Client: The target is an anti-sigma factor antagonist from Planosporangium.

Target sequence: MKLAYVVDRSNGETTIVLAGEVDETTNDQLRHVLFDAVSERPKRLTVDLRGLIFLDSGGIGTLVAVRRAAIERRCRFRVTRPQGQVLRVLTVAGVLTALTAADSAREAGGGIGAASGI

Starting binder: NDEEEDEKLEEKFSTAFELLEKIVNDNDDETIIEDAIEDFKAFAKKFLDGDPDEAFDEYMAALMKILSRQ

In silico complex, binder last:
Amino acid sequence: MKLAYVVDRSNGETTIVLAGEVDETTNDQLRHVLFDAVSERPKRLTVDLRGLIFLDSGGIGTLVAVRRAAIERRCRFRVTRPQGQVLRVLTVAGVLTALTAADSAREAGGGIGAASGI
Amino acid sequence: NDEEEDEKLEEKFSTAFELLEKIVNDNDDETIIEDAIEDFKAFAKKFLDGDPDEAFDEYMAALMKILSRQ
């Protein structure tokens, strides 16, 4: 089973398109590709799962860990286009909304006693 | 050092999810399955947004409590 990826770096943003399968034999490859991308601190990192046909529990853990690392570095992070088994497992794991949200971070609320509008 | 921490977090989430899968697959009781899913959702939310080690420890304790009822 194999994992393939394409990295597109443009305008301070990084998109990684995954294809194939994430399992015990490919999870280290996934981990290195994603954490290397986060370490570059792009404005935004998008992981497109359109070509991914299988994701095991270790791969879910990697995506969650990468999201945490991106947030710590103020890198916007988003997963897009999970399909089939991948969509189902992310849904069951309760992480689909967090991983696919366009704005994973919110601005701080208004100041004390502020009456400013939205 | 940091790689070791990231790998430990990955393993903890994977272990927790595999335990949920086992409970769901091994049981026909709707209530047990629903409780297991709710416990995992609470774990996942805290793991994502809070302290992941605390989330894992709390989840393991909840499972051990269930096992001790046997």
């Amino acid at each position: 089973m194999k994992l393939a990826y394409v990295v597109d770096r443009s305008n301070g943003e990084t998109t990684i398109v995954l294809a194939g399968e994430v399992d015990e034999t490919t999870n280290d490859q996934l981990r290195h590709v994603l954490f290397d991308a986060v370490s570059e601190r792009p404005k935004r990192l998008t992981v497109d799962l359109r070509g991914l046909i299988f994701l095991d529990s270790g791969g879910i853990g990697t995506l969650v860990a990468v999201r945490r690392a991106a947030i710590e570095r103020r890198c916007r992070f988003r997963v897009t286009r999970p399909q089939g088994q991948v969509l189902r497992v992310l849904t069951v794991a309760g992480v689909l909304t967090a991983l696919t949200a366009a704005d994973s971070a919110r601005e701080a609320g208004g100041g004390i006693g502020a009456a400013s509008g939205i | 050092n940091d790689e070791e921490e990231d790998e430990k977090l990955e393993e903890k989430f994977s272990t927790a999810f595999e335990l949920l899968e086992k409970i769901v697959n091994d049981n026909d009781d709707e209530t047990i399955i629903e409780d297991a899913i709710e416990d995992f959702k609470a774990f996942a939310k805290k793991f994502l947004d809070g302290d992941p080690d605390e989330a894992f420890d709390e989840y393991m304790a909840a499972l051990m409590k269930i096992l001790s009822r046997q």

Consultant: Every structure and binding effect described here is a computational prediction, not a measurement.

Client: What does p.Glu7Leu/p.Phe17Leu/p.Glu18Ser do to the binder?

Consultant: All three residues lie in its first helix, but the starting design has no reliable placement on the target, so their contacts are unknown. The mutant is a poorer predicted binder. It does not settle into place either, leaving no structural explanation.

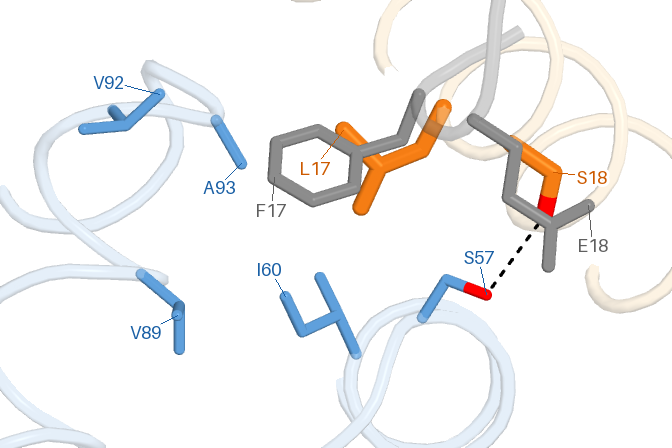
Close-up of p.Phe17Leu/p.Glu18Ser near target Ser57, Ile60 and Val92, with old side chains gray, new ones orange and target residues blue. Here and below, any dashes link polar atoms that lie close in one sampled model; the text follows the consensus of the predictions, so the two can differ.

Client: And p.Phe17Leu by itself?

Consultant: This trades an aromatic ring, its partners still unknown, for a smaller branched side chain. It too gives a poorer predicted binder than the start. With the placement uncertain before and after, contacts cannot tell us why.

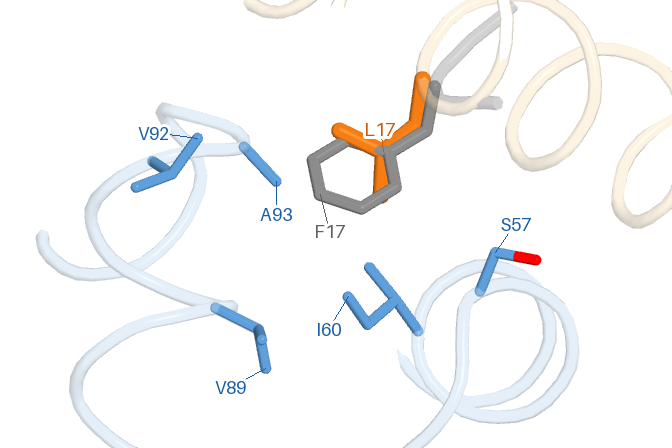
The p.Phe17Leu site with target Ser57, Ile60, Val89 and Ala93.

Client: What about p.Glu10Ala?

Consultant: Glu10 is a long, acidic residue in the first helix, with no contacts that can be assigned. The mutant is a far better predicted binder and becomes the best design so far. It takes up a defined position, with Ala10 against Gly61 in a target helix. Glycine has no side chain, so a methyl group probably lets the helices approach closely where glutamate would crowd them.

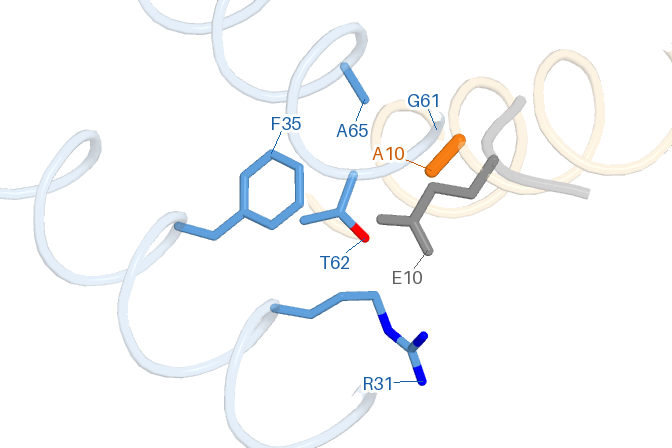
Close-up of p.Glu10Ala with target Gly61, Thr62 and Ala65.

Client: Keeping Ala10, how does p.Ser14Thr fare?

Consultant: Binder Ser14 rests against target Ser57 and hydrogen-bonds to it and to the backbone of Gly58. Threonine here makes a poorer predicted binder. Thr14 touches both residues and bonds to the Ser57 backbone, but the bond to Gly58 disappears, as does the contact between Ala10 and Gly61. The extra methyl may wedge the helices apart.

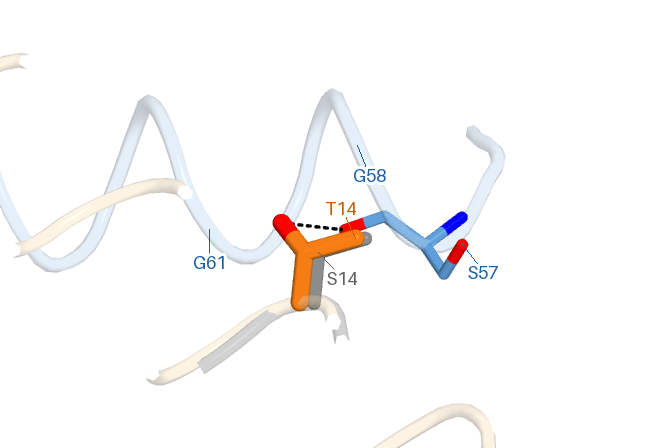
The p.Ser14Thr site beside target Ser57, Gly58 and Gly61.

Client: What happens with p.Asp2Glu/p.Phe13Tyr/p.Phe17Leu?

Consultant: In the binder, Asp2 only grazes target Arg73. Phe13 nestles against target Ile60, Gly61, Val64 and Val95, and Phe17 against Ser57, Ile60, Val89, Val92 and Ala93. The result is a much poorer predicted binder, with no dependable placement. Disturbing both rings on this largely hydrophobic patch is a plausible cause, though the mutations cannot be judged separately.

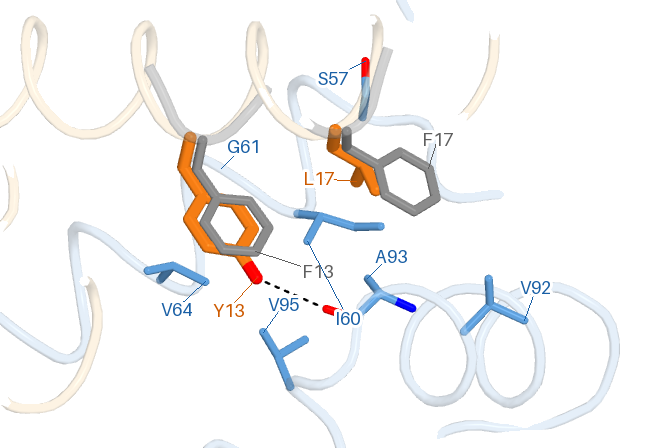
Close-up of p.Phe13Tyr/p.Phe17Leu with target Ile60, Val64, Val92 and Val95.

Client: How about p.Ala44Leu?

Consultant: Ala44, in the binder's second helix, brushes target Ala93 and the loop residue Gly94. This mutant is a poorer predicted binder than the best design so far, and its position on the target becomes uncertain. There may be too little room for leucine so near the target backbone.

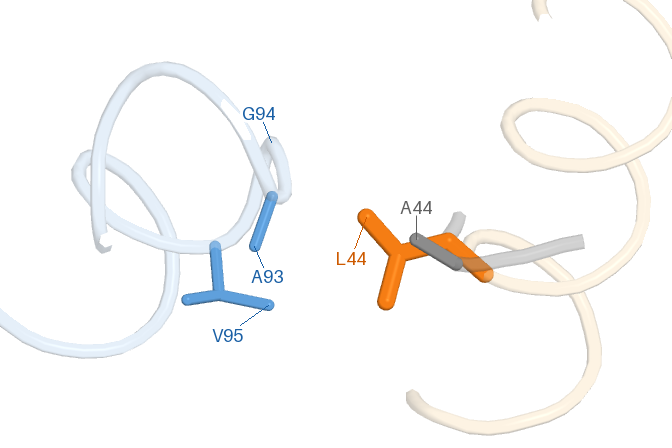
The p.Ala44Leu site facing target Ala93, Gly94 and Val95.

Client: And p.Phe13Met?

Consultant: That replaces the ring lying against target Ile60, Gly61, Val64 and Val95. Methionine leaves a far poorer predicted binder that lacks a convincing fit. Since both side chains are hydrophobic, the patch seems to need the broad, rigid shape of phenylalanine as well.

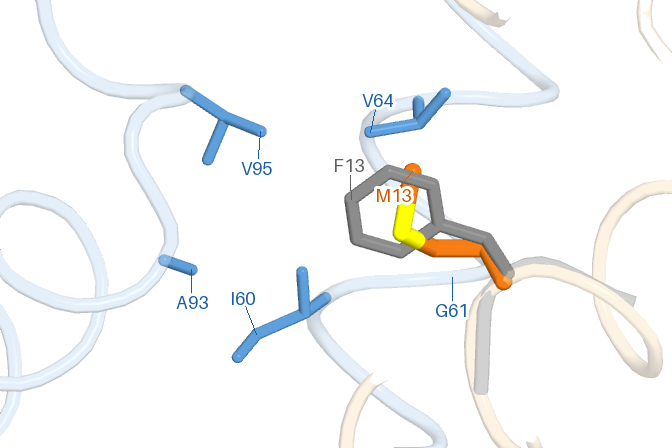
Close-up of p.Phe13Met among target Ile60, Gly61, Val64 and Val95.

Client: What does the same swap do in the second helix, p.Phe40Met?

Consultant: Binder Phe40 leans on target Ala93. Here we get a much better predicted binder, and the best design so far now carries Ala10 and Met40. Met40 keeps the Ala93 contact, while binder Leu9 reaches target Arg68 and Ala44 settles against Gly94. Phe17 loses its packing with Val92, and Leu48 loosens from Val95 and Ala98. A slimmer side chain may let the binder seat itself differently, though these mixed changes do not fully explain the gain.

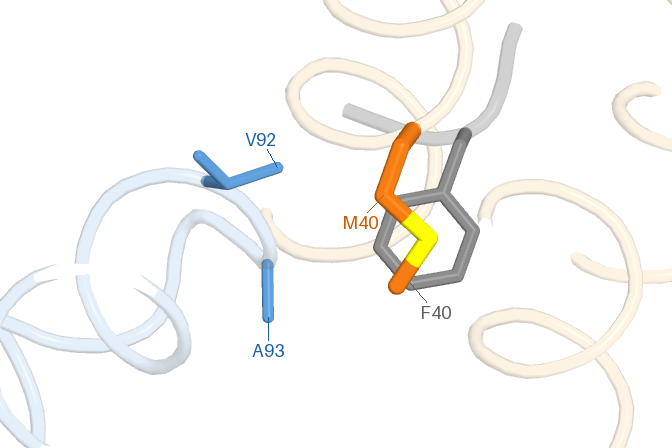
The p.Phe40Met site next to target Val92 and Ala93.

Client: From there, what about p.Ala10Ser/p.Phe17Met/p.Met40Ser?

Consultant: Ala10 sits against target Gly61, Phe17 against Ser57, Ile60, Val89 and Ala93, and Met40 against Ala93. Changing them together yields a far poorer predicted binder, which the model cannot place reliably. Two nonpolar side chains turn polar and a ring is removed, so weaker hydrophobic packing is a likely reason, with no single culprit identifiable.

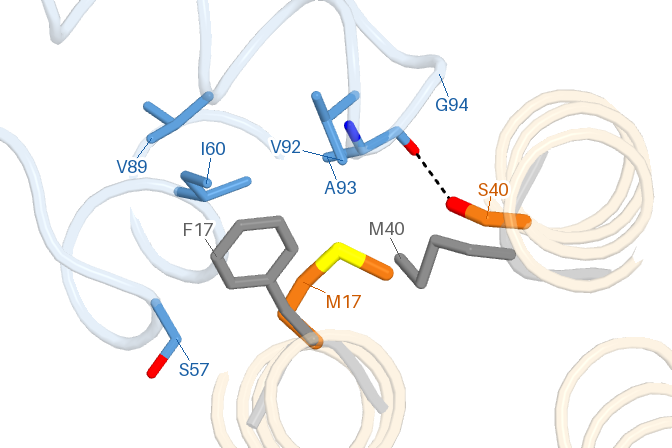
Close-up of p.Phe17Met/p.Met40Ser with target Ile60, Val89, Val92 and Ala93.

Client: And p.Phe13Trp/p.Leu20Met/p.Ala44Glu?

Consultant: Phe13 covers the target patch around Ile60 and Val64, Leu20 just reaches Val92, and Ala44 lies against Gly94. The combination is a much poorer predicted binder, without a settled position. Tryptophan could be too large for the patch, or glutamate too long and charged for the loop, but this mutant cannot distinguish those possibilities.

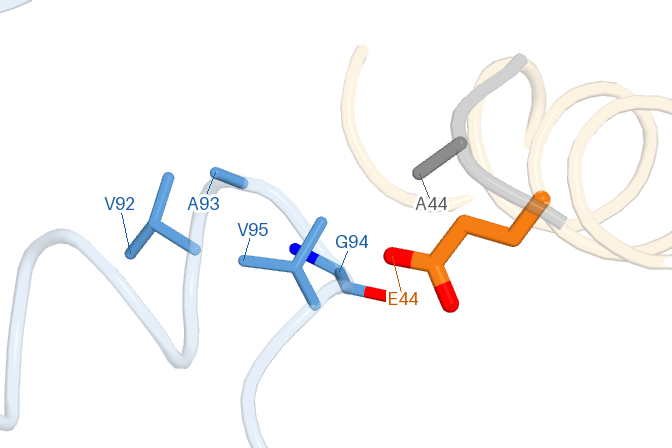
The p.Ala44Glu site, overlaid on the earlier design's pose, with target Ala93, Gly94 and Val95.

Client: What comes of p.Leu48Arg?

Consultant: Leu48, in the binder's second helix, makes only glancing contact with target Val64, Arg67, Val95 and Ala98. With arginine, the design is a far poorer predicted binder and has no trustworthy placement. The new positive charge would probably sit among nonpolar side chains and near Arg67, so even a light contact can demand the appropriate chemistry.

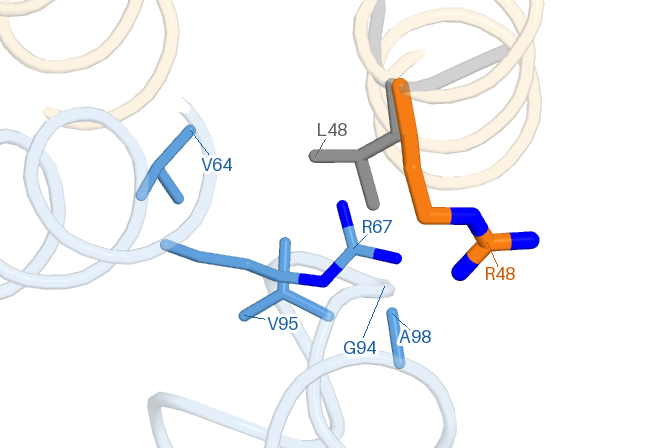
Close-up of p.Leu48Arg, overlaid on the earlier design's pose, with target Val64, Arg67, Val95 and Ala98.

Client: How does p.Ala10Ser/p.Glu18Phe/p.Ala44Pro compare?

Consultant: The two alanines meet target Gly61 and Gly94, while Glu18 touches and hydrogen-bonds to Ser57. A much poorer predicted binder results, its position unresolved. Phenylalanine cannot make that hydrogen bond, proline tends to disrupt helices, and serine adds polarity at a close contact. Any of these might contribute.

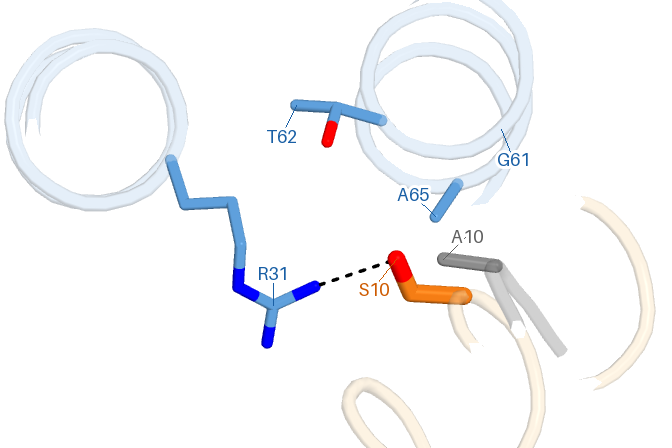
The p.Ala10Ser site with target Arg31, Gly61, Thr62 and Ala65.

Client: What about p.Phe13Asp?

Consultant: Phe13 still rests on target Ile60, Gly61, Val64 and Val95. The aspartate mutant is a far poorer predicted binder, and no clear arrangement emerges. A short, charged side chain would leave the patch uncovered and be costly to bury. As with methionine, losing the ring's shape probably matters too.

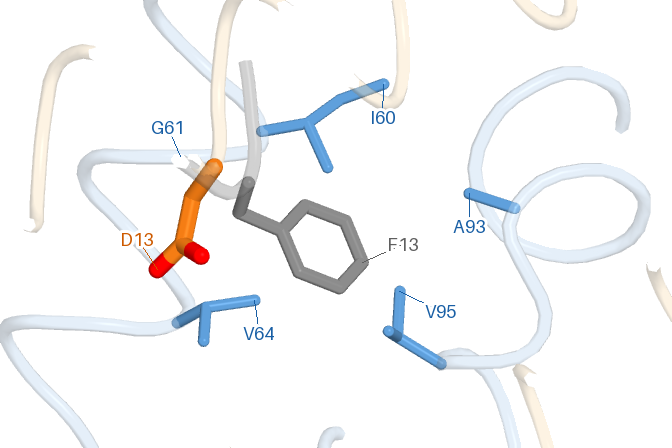
Close-up of p.Phe13Asp, overlaid on the earlier design's pose, with target Ile60, Gly61, Val64 and Val95.

Client: And p.Leu20Tyr?

Consultant: Leu20, in the binder's first helix, skims target Val92. Tyrosine gives a poorer predicted binder and makes just as faint a contact. Elsewhere, Phe13 picks up target Ala93, Phe17 regains Val92 and Leu48 closes on Val95, while Leu9 loses Arg68. These shifts offer no clear explanation, but they show that added contacts need not mean improvement.

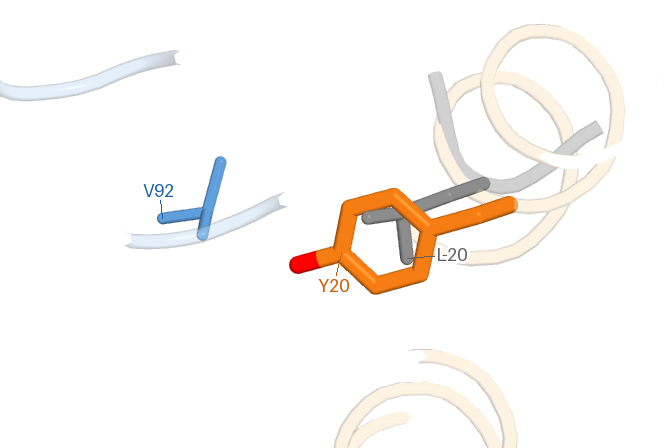
The p.Leu20Tyr site beside target Val92.

Client: What does p.Ala10Thr do?

Consultant: It enlarges the side chain that meets target Gly61. Compared with the best design so far, this is a much poorer predicted binder. Thr10 still touches Gly61, but binder Leu9 loses its contact with target Arg68. Taken with the original glutamate, this suggests that the gap suits something as small as alanine.

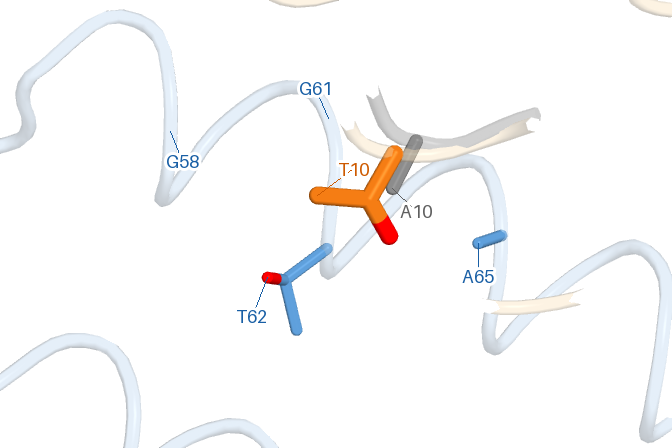
Close-up of p.Ala10Thr with target Gly58, Gly61, Thr62 and Ala65.

Client: How about p.Glu21Thr?

Consultant: Glu21, in the binder's first helix, has only a slight contact with target Ser57. The mutation produces a poorer predicted binder. Thr21 has no lasting contact with the target, although Phe13 gains one with Ala93. Threonine's shorter reach or weaker preference for helices may be responsible.

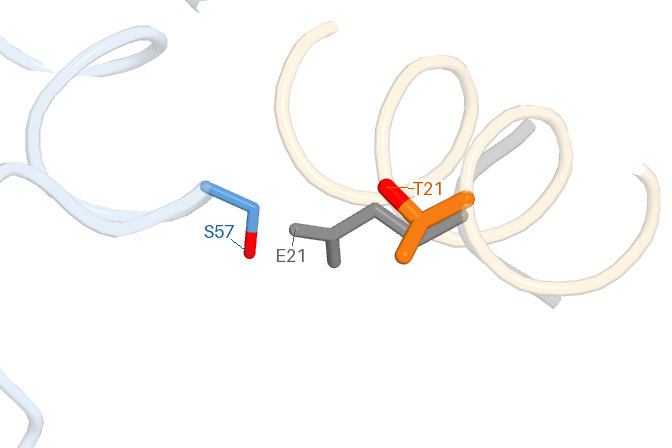
The p.Glu21Thr site near target Ser57.

Client: What happens with p.Glu5Arg/p.Leu19Lys/p.Met40His?

Consultant: Glu5 and Leu19, both in the binder's first helix, make no consistent target contact, and Met40 rests on Ala93. This mutant is a better predicted binder, so all three mutations join the best design so far. His40 stays against Ala93 and adds a hydrogen bond to its backbone. Binder Lys41 now meets target Val92, and Leu48 packs more closely with Val95. Lys19 remains out of contact, while Arg5 comes near the like charge of target Arg68. The hydrogen bond is an appealing explanation, but histidine's contribution is not isolated.

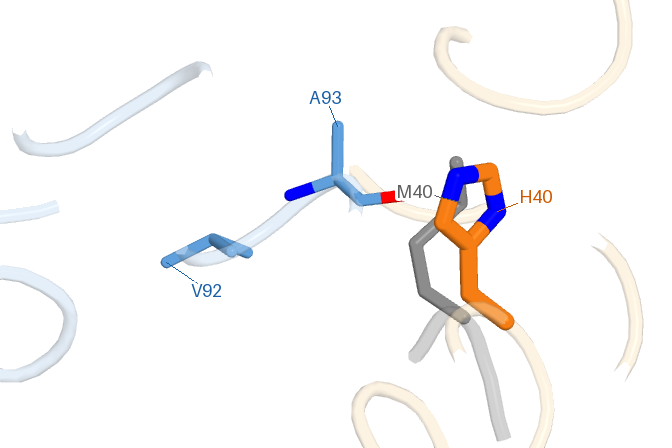
Close-up of p.Met40His with target Val92 and Ala93.

Client: And p.Ser14Gly/p.Glu18Ser/p.Ala44Val on that design?

Consultant: Ser14 hydrogen-bonds to target Ser57 and to the backbone of Ser57 and Gly58. Glu18 also bonds to Ser57, and Ala44 lies against Gly94. The mutant is a far poorer predicted binder with no secure placement. Glycine removes a hydroxyl, serine shortens the reach of position 18, and valine adds bulk by the loop, so the damage may be shared.

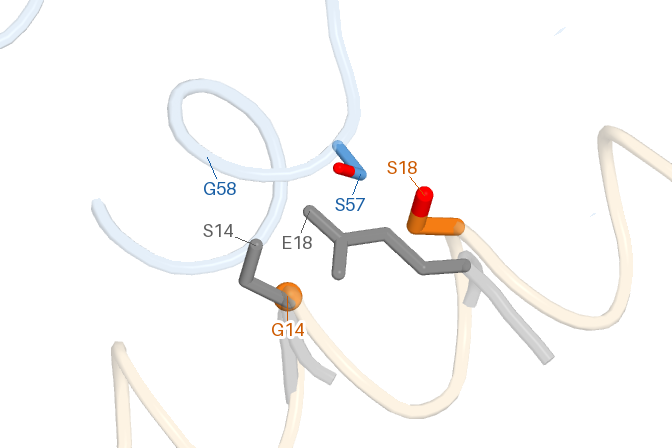
Close-up of p.Ser14Gly/p.Glu18Ser beside target Ser57 and Gly58.

Client: Which design is best overall?

Consultant: The one carrying p.Glu5Arg/p.Glu10Ala/p.Leu19Lys/p.Phe40His relative to the start. It is a far better predicted binder than the starting design, with a confidently modelled interface.

Final binder: NDEERDEKLAEKFSTAFEKLEKIVNDNDDETIIEDAIEDHKAFAKKFLDGDPDEAFDEYMAALMKILSRQ

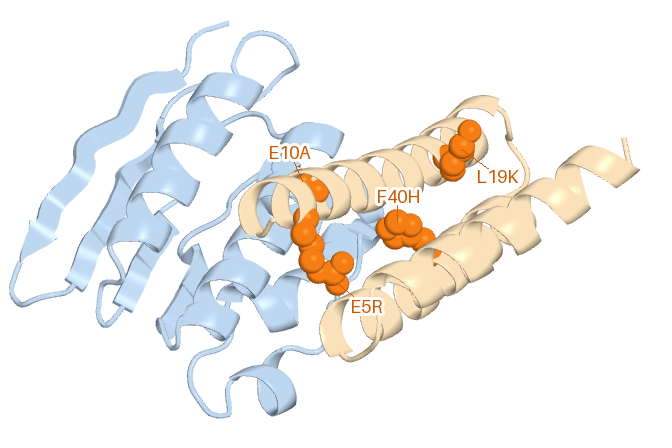
The whole final complex, with the target pale blue, the binder pale orange and side chains that differ from the start as orange spheres.

Client: So what does this target want from a binder?

Consultant: The predictions favor a close helical fit over a mostly hydrophobic surface. At its center, binder Phe13 covers target Ile60, Gly61, Val64 and Val95, with Phe17 alongside on Ser57, Ile60, Val89 and Ala93. Phenylalanine is preferred at both, most clearly at 13. Binder Ile37, Phe47 and Leu48 extend the nonpolar contact over target Val92, Val64 and Val95.

Opposite the target's glycines, the predictions favor small side chains: Ala10 against Gly61 and Ala44 against Gly94. Polar groups suit places where they find partners, with Ser14 and Glu18 at target Ser57, and Ser14 also at the Gly58 backbone. At position 40, methionine outperforms phenylalanine, and histidine, which can bond to the Ala93 backbone, does better still when accompanied by Arg5 and Lys19.

The changes to avoid, on these predictions, are extra bulk at 10, 14 or 44, loss of the ring at 13 or 17, and arginine at 48. Even at the edge, Leu20 is preferred to tyrosine and Glu21 to threonine. The final design also leaves like charges close together, binder Arg5 by target Arg68 and binder Asp6 by target Glu72, and neither pairing should be taken as a feature to copy.